Engineer: The site on the ribonuclease VapC mixes acidic and basic side chains with nonpolar ones, spread over helices, loops and a strand. A binder has to cover that surface while making up for the water it strips from charged groups. Our candidate is a helical minibinder of 92 residues.

The target sequence is MTVIVDAAPLVALGDARDPQHDAILGILEAEAGRLVVPAPVTAEVDHLLRRHGGPQAARRFLEDLVEARFDVPTLSRDEYEMALATHNKYADLDLGLADLSVVVLAYRYRTRRLLTFDDRHFRTVEPLQGGTFSLFPADA

The starting binder is DDDDEEEEYEEFLEYLDDKQDSHRRMMRIKYKALNKMREELEEAREEGGDPDEIEELEEELDDFQKHINEQARGYKEFMSRVRRRGRRRFGR

Predicted starting complex, target first:
């Protein structure tokens, strides 16, 4: 139902010419409609779009944010404490803030469903509520 | 000149159409998902499912409906501003 979205799949969703675009749309139609983009992930999306799609692609993403196309929550102070604890638990992975925000917001939204291409990190990291993440599109 | 301005206006109209098409597609996906959630909730109620699970489905449905409403409002407000800027830029 709710899916927490990492940067690369969101870039693919926003560009019909991206080779993964149709796969990502297919996942949304099959698995969920609600997309939660952690606020730290939006900076990464902007960077990737500017580098690979140019300023017009990045501007369209900003327009998506203004249109409220995605839920774009920030982390609370307590949630940053959870992110730090997760980082320390998986110190060998050296998880960045964007990855950590995905883990923490998956807990807030009570979901194990992630839209990500980063199987290496998210196959290892356990959801804070237990179990395992479902990684789309790989697990579809 | 007049040809350049007309070409810019036509590009503006294409931009508006692209935004509308993109918005309609995403809303269609989300309404389909919303309707599926409603069916799951109704099925759970008819089967006498766990009250806690039913409450969670009700909360998720309500939250998703609110999200859809926010997107519809955000799109409408954004497009209103864009069209107003276009009228100032192009006189139409």
């Amino acid at each position: 139902m709710t899916v927490i979205v990492d940067a690369a799949p969101l870039v693919a969703l926003g560009d019909a010419r991206d080779p993964q675009h149709d796969a990502i749309l297919g996942i949304l139609e099959a698995e969920a409609g609600r997309l939660v983009v952690p606020a730290p992930v939006t900076a990464e999306v902007d960077h990737l779009l500017r580098r690979h799609g140019g300023p017009q692609a990045a501007r369209r993403f900003l327009e998506d944010l203004v249109e409220a196309r995605f839920d774009v929550p920030t982390l609370s102070r307590d949630e940053y404490e959870m992110a730090l604890a997760t980082h320390n638990k998986y110190a060998d992975l050296d998880l960045g803030l964007a990855d950590l925000s995905v883990v923490v917001l998956a807990y807030r939204y009570r979901t194990r469903r992630l839209l990500t291409f980063d199987d290496r990190h998210f196959r290892t990291v356990e959801p804070l509520q237990g179990g395992t993440f479902s990684l789309f599109p790989a697990d579809a | 000149d007049d040809d350049d301005e007309e070409e810019e206006y036509e590009e503006f109209l294409e931009y508006l159409d692209d935004k509308q098409d993109s918005h309609r597609r995403m809303m269609r996906i989300k309404y389909k998902a919303l309707n599926k959630m409603r069916e799951e909730l109704e099925e759970a109620r008819e089967e006498g499912g766990d009250p806690d699970e039913i409450e969670e489905l009700e909360e998720e449905l309500d939250d998703f409906q609110k999200h859809i409403n926010e997107q519809a409002r955000g799109y409408k407000e954004f497009m209103s501003r864009v069209r107003r800027r276009g009228r100032r830029r192009f006189g139409r």

Analyst: Every structure and every effect on binding we discuss is a computational prediction, not a measurement.

Engineer: Each edit is made to the binder, on the best design so far. In its second helix, Gly74 only grazes the target's Val66 and Glu67. What does G74A do?

Analyst: Predicted affinity rises, and the edit is carried forward. Ala74 rests against the target's Glu67. The added methyl probably fills a small gap, and alanine also favors a helix more than glycine does.

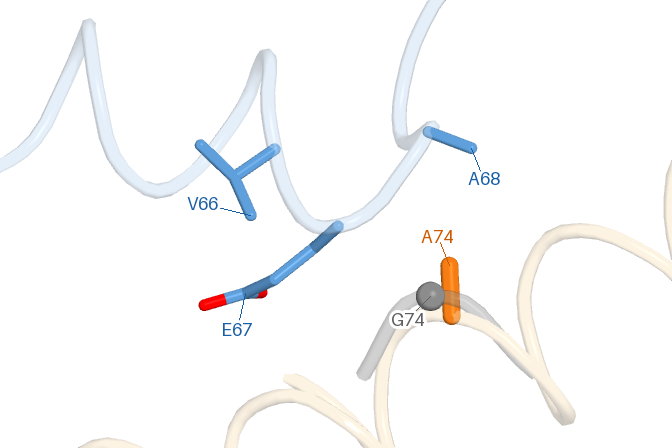
G74A is shown near the target's Val66, Glu67 and Ala68, with the old side chain gray, the new one orange and target residues blue. Here and below, any dashes link polar atoms that lie close in one sampled model; the text follows the consensus of the predictions, so the two can differ.

Engineer: In the binder's first helix, Arg25 brushes the target's Leu25. How does R25I fare?

Analyst: Predicted affinity is about the same, so Arg25 stays. Ile25 finds no lasting partner, and contacts gained elsewhere, including a salt bridge from binder Glu56 to target Arg110, bring no net benefit.

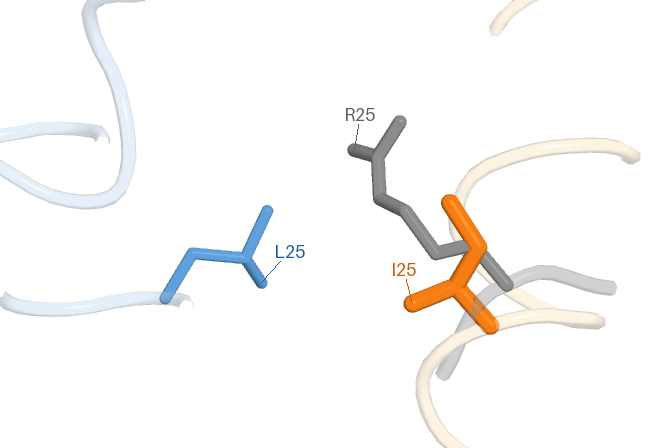
R25I is shown beside the target's Leu25.

Engineer: Asp63, in the binder's second helix, makes slight contact with the target's Arg34. What about D63L?

Analyst: That variant is a far poorer predicted binder and is dropped. Leu63 lies against the target's Tyr109 and Arg110, but the binder shifts, and its Tyr15 and Lys19 lose their hold on target Glu63. The new packing seems to come at the cost of more valuable polar contacts.

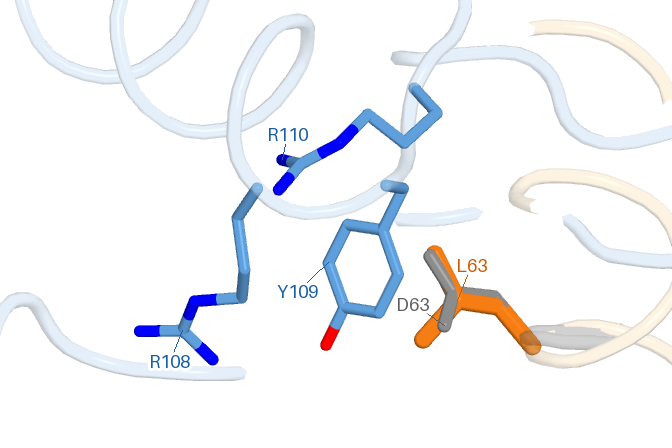
D63L is shown near the target's Arg108, Tyr109 and Arg110, with the old binder superimposed on the new pose.

Engineer: Lys19, in the binder's first helix, forms salt bridges with the target's Glu63 and Glu67, close to the like charge of target Arg60. What happens with K19R?

Analyst: Predicted affinity hardly moves, and lysine is retained. Arg19 keeps those bridges and adds target Asp64, but it sits near the positive target Arg69, which also loses its packing with binder Met26. The gains and costs may cancel.

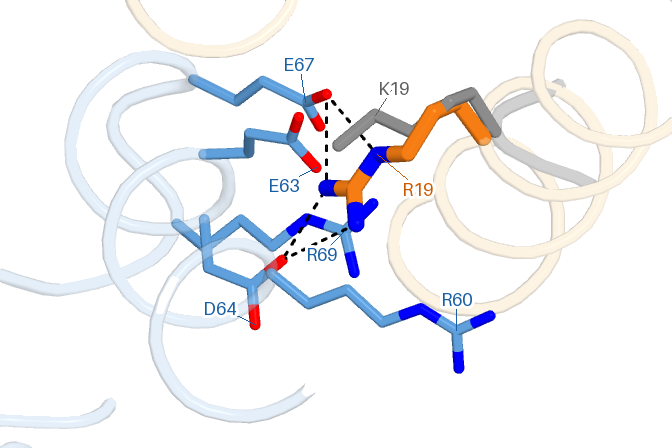
K19R is shown among the target's Arg60, Glu63, Asp64, Glu67 and Arg69.

Engineer: And K19L, replacing that same salt-bridging lysine with leucine?

Analyst: Predicted affinity falls sharply, so the edit is discarded. The variant has no reliable placement on the target, leaving no new contacts to describe. Leucine cannot pair with the glutamates, which is the likely cause.

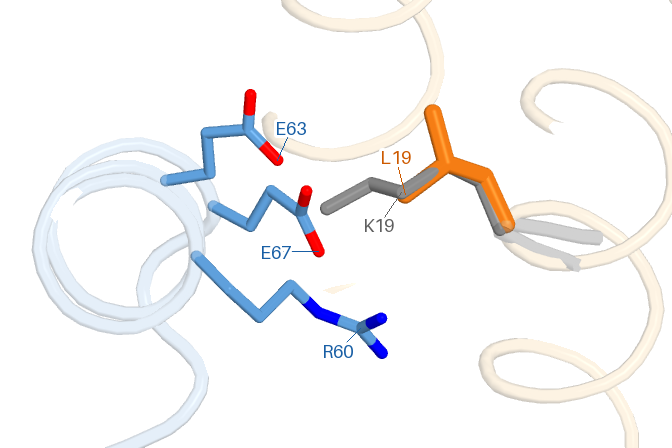
K19L is shown near the target's Arg60, Glu63 and Glu67, with the variant superimposed on the earlier design's pose.

Engineer: K19S puts a small polar residue where the lysine reaches those glutamates. How does it compare?

Analyst: It is expected to be a much weaker binder, and is also set aside. Again the binding geometry is uncertain. Polarity alone appears insufficient, since serine has neither the reach nor the charge of lysine.

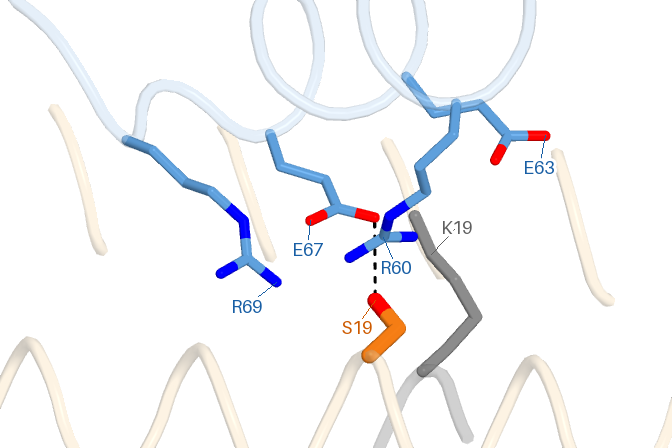
K19S is shown with the target's Arg60, Glu63, Glu67 and Arg69.

Engineer: A turn along the binder's helix, Ser22 hydrogen-bonds to the target's Arg69. What comes of S22Q?

Analyst: It is a poorer predicted binder, so serine remains. Gln22 loses the hydrogen bond and only skims the target's Asp64 and Arg69. The longer side chain probably cannot put its polar group where the short hydroxyl sits.

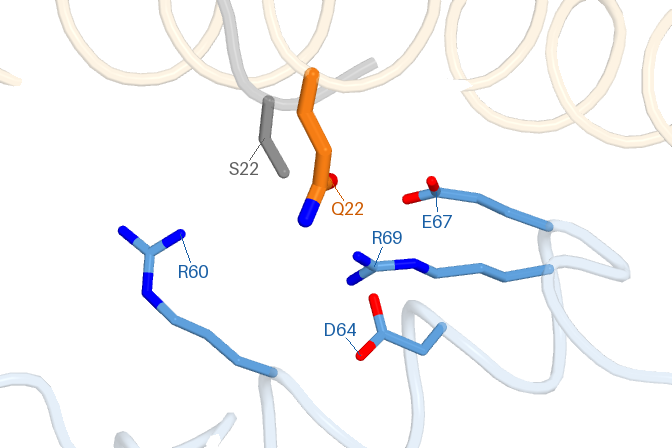
S22Q is shown near the target's Arg60, Asp64, Glu67 and Arg69.

Engineer: Tyr15, also in the binder's first helix, lies against the target's Glu63 and hydrogen-bonds to it. What is the effect of Y15F?

Analyst: Predicted affinity falls a long way, and tyrosine stays. Phe15 still touches target Glu63, and binder Lys19 gains packing there, but the hydrogen bond is gone. Since the edit removes only the hydroxyl, its bond to the carboxylate looks important.

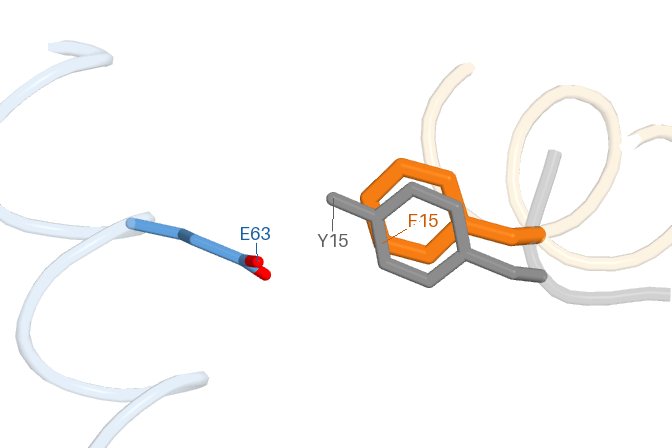
Y15F is shown beside the target's Glu63.

Engineer: Back at the binder's Lys19, with its bridges to target Glu63 and Glu67, what does K19W give?

Analyst: A much poorer predicted binder, which is not kept. No dependable bound arrangement emerges. Taken with leucine, serine and arginine, tryptophan suggests that this position needs a positive charge and that bulk is no substitute.

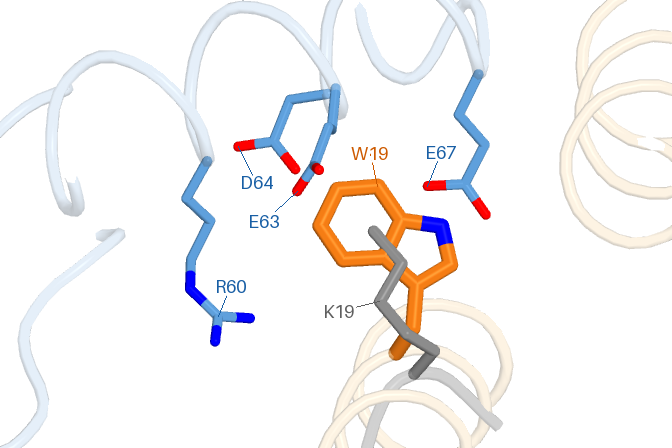
K19W is shown with the target's Arg60, Glu63, Asp64 and Glu67.

Engineer: Arg45, in the binder's first helix, has no persistent contact with the target. R45E reverses its charge. What follows?

Analyst: Predicted affinity is essentially unchanged, and the edit is left behind. Glu45 has no regular partner on the target either, so the position is probably too remote for its charge to matter.

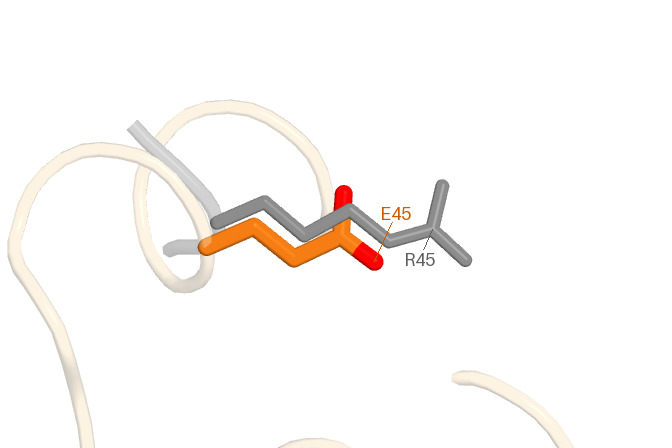
R45E is shown with the old binder superimposed on the new pose and no target residue near enough to draw.

Engineer: Lys36, in that same binder helix, lightly touches the target's Ala30. How does K36Y do?

Analyst: This variant is expected to be a weaker binder, so lysine stays. Tyr36 makes only glancing contact with the target's Met1. Such marginal contacts do not explain the decline.

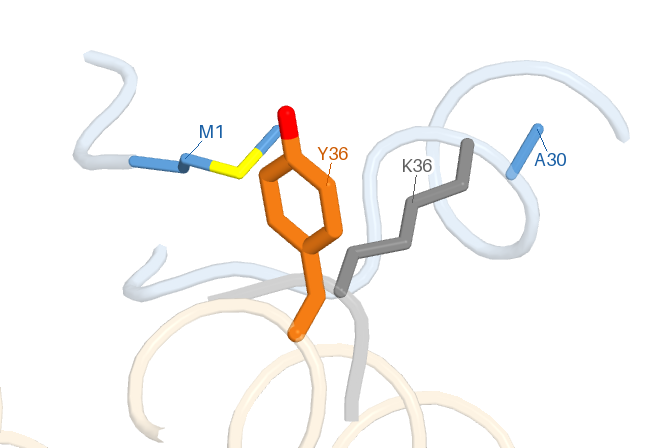
K36Y is shown near the target's Met1 and Ala30.

Engineer: Met26, in the binder's first helix, rests on the target's Arg69. What about M26F?

Analyst: It is a better predicted binder and becomes the best design so far. Phe26 keeps the contact with target Arg69 and also reaches target Leu28 and Leu35. The broad, rigid ring probably covers this nonpolar patch more fully than flexible methionine does.

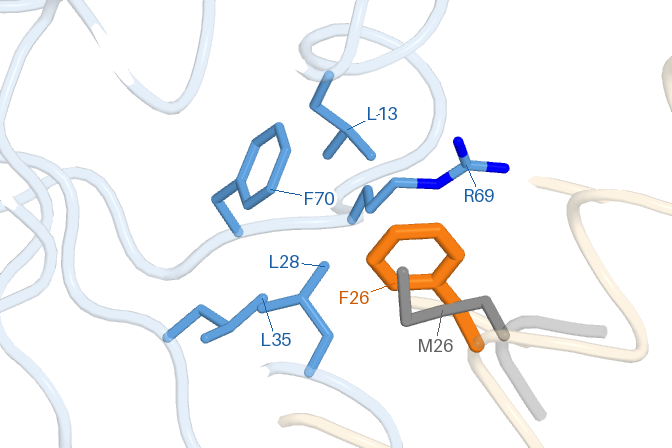
M26F is shown among the target's Leu13, Leu28, Leu35, Arg69 and Phe70.

Engineer: In that design, the binder's Lys36 just reaches the target's Met1. What does K36R change?

Analyst: Predicted affinity stays about level, and the edit is not adopted. Arg36 grazes the target's Ala32 instead. Either long, positive side chain seems acceptable at this edge of the interface.

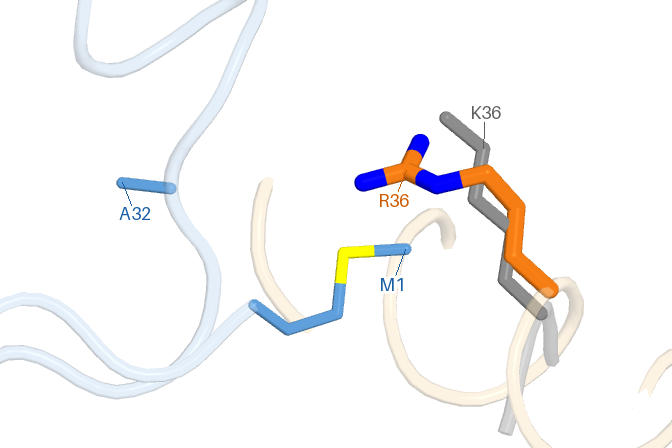
K36R is shown near the target's Met1 and Ala32.

Engineer: The binder's Phe26 now sits against target Leu28, Leu35 and Arg69. How does F26R turn out?

Analyst: Predicted affinity falls steeply, so phenylalanine is retained. Arg26 forms a salt bridge with target Glu67 but lies near the like charge of target Arg69. The binder moves, losing Tyr15's packing and Lys19's bridge to target Glu63, along with Ser22's hydrogen bond to target Arg69. A charged group probably suits the leucine patch poorly and draws the helix toward another partner.

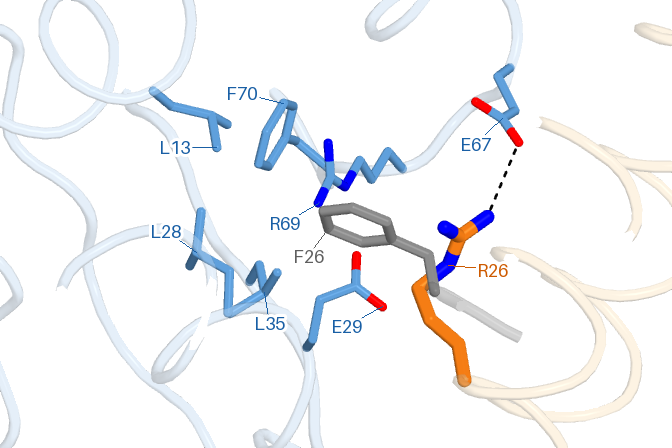
F26R is shown with target residues including Leu28, Leu35, Glu67 and Arg69.

Engineer: Glu56, in the binder's second helix, is in faint contact with the target's Arg110. What happens when E56D shortens it?

Analyst: There is no real change in predicted affinity, and glutamate stays. Asp56 does form a salt bridge with target Arg110. Such a pair may be worth little if water competes for both charges.

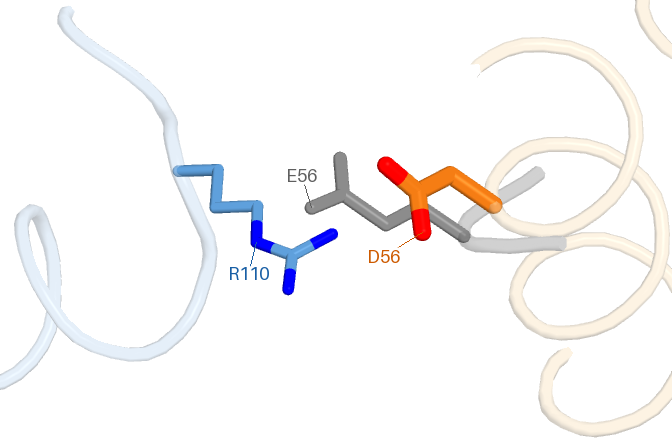
E56D is shown beside the target's Arg110.

Engineer: Further along that binder helix, Gln71 leans on the target's Ala68 and Arg69. What does Q71A do?

Analyst: The variant is expected to be a stronger binder, and it is now the best design so far. Ala71 still touches target Ala68. Binder Phe26 trades target Leu35 for Leu13 and Phe70, and binder Lys19 gains packing against target Glu63. Meanwhile, binder Phe64 leaves target Gly33, and binder His67 loses its hydrogen bond to target Asp71. The smaller, helix-favoring residue may let the surrounding interface settle more comfortably.

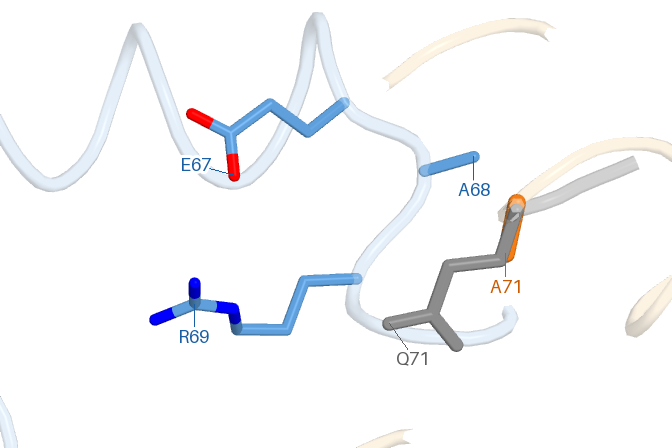
Q71A is shown near the target's Glu67, Ala68 and Arg69.

Engineer: Lys30, in the binder's first helix, hydrogen-bonds to the backbone of the target's Arg69. How does K30R compare?

Analyst: Predicted affinity falls, and lysine is kept. Arg30 bonds to the backbone of target Ala68 and Arg69 and lies against the latter. However, despite some gains elsewhere, binder Phe26 loses target Leu13 and binder Tyr75 loses target Glu67. Accommodating the larger guanidinium group may disturb packing that matters more.

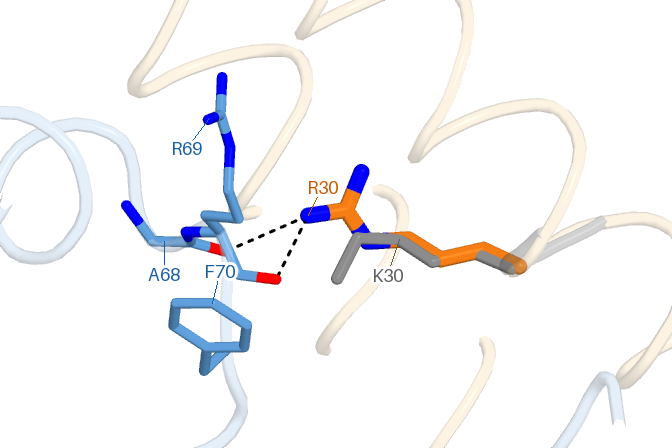
K30R is shown with the target's Ala68, Arg69 and Phe70.

Engineer: The binder's Lys19 now has both packing and salt bridges with target Glu63 and Glu67. What does K19R do in this setting?

Analyst: It is about as good a predicted binder, so the design stays as it is. Arg19 bridges to target Glu63, Asp64 and Glu67, and binder Arg28 gains a bridge to target Glu29. Repulsion between the new arginine and target Arg69 may again offset the extra pairing.

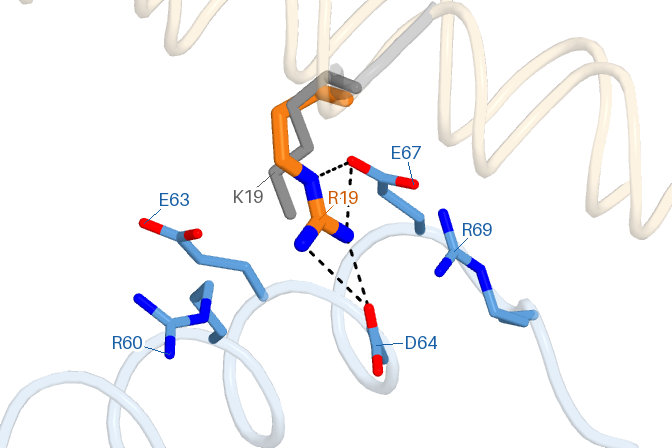
K19R is shown amid the target's Arg60, Glu63, Asp64, Glu67 and Arg69.

Engineer: Which design is best overall?

Analyst: The one carrying G74A, M26F and Q71A. It is a far better predicted binder than the starting design, and its interface is modelled with confidence.

Its sequence is DDDDEEEEYEEFLEYLDDKQDSHRRFMRIKYKALNKMREELEEAREEGGDPDEIEELEEELDDFQKHINEAARAYKEFMSRVRRRGRRRFGR

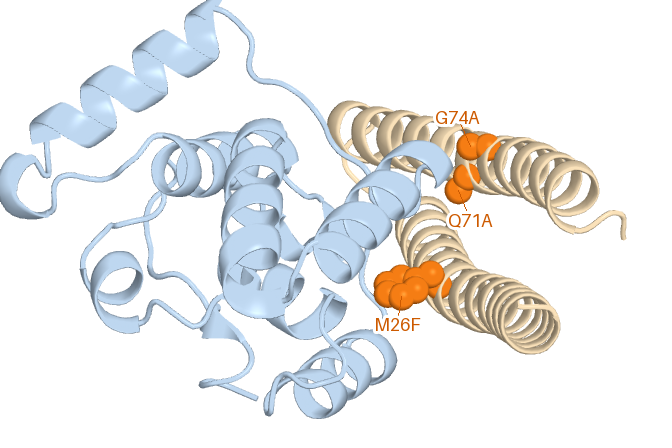
The whole final complex is shown with the target pale blue, the binder pale orange and the side chains that differ from the start as orange spheres.

Engineer: So what does this target want from a binder?

Analyst: The predictions favor a first helix with well-placed polar groups. On the binder, that means the Tyr15 hydroxyl for target Glu63, lysine or arginine at position 19 for target Glu63 and Glu67, and short Ser22 for target Arg69, whose backbone is better served by binder Lys30 than by arginine. They also favor a nonpolar ring at binder position 26, against the target's Leu13, Leu28, Arg69 and Phe70. On the binder's second helix, they favor alanine at positions 71 and 74, facing target Ala68 and Glu67 respectively, and keeping Asp63, which ends up paired with target Arg34.

They argue most strongly against removing the binder's hydroxyl at position 15 or its charge at 19, and against arginine at 26 or leucine at 63. Tyrosine at 36 is also disfavored, while extra peripheral salt bridges offer little. In these predictions, a new contact is worth having only when it outweighs what the rest of the interface gives up.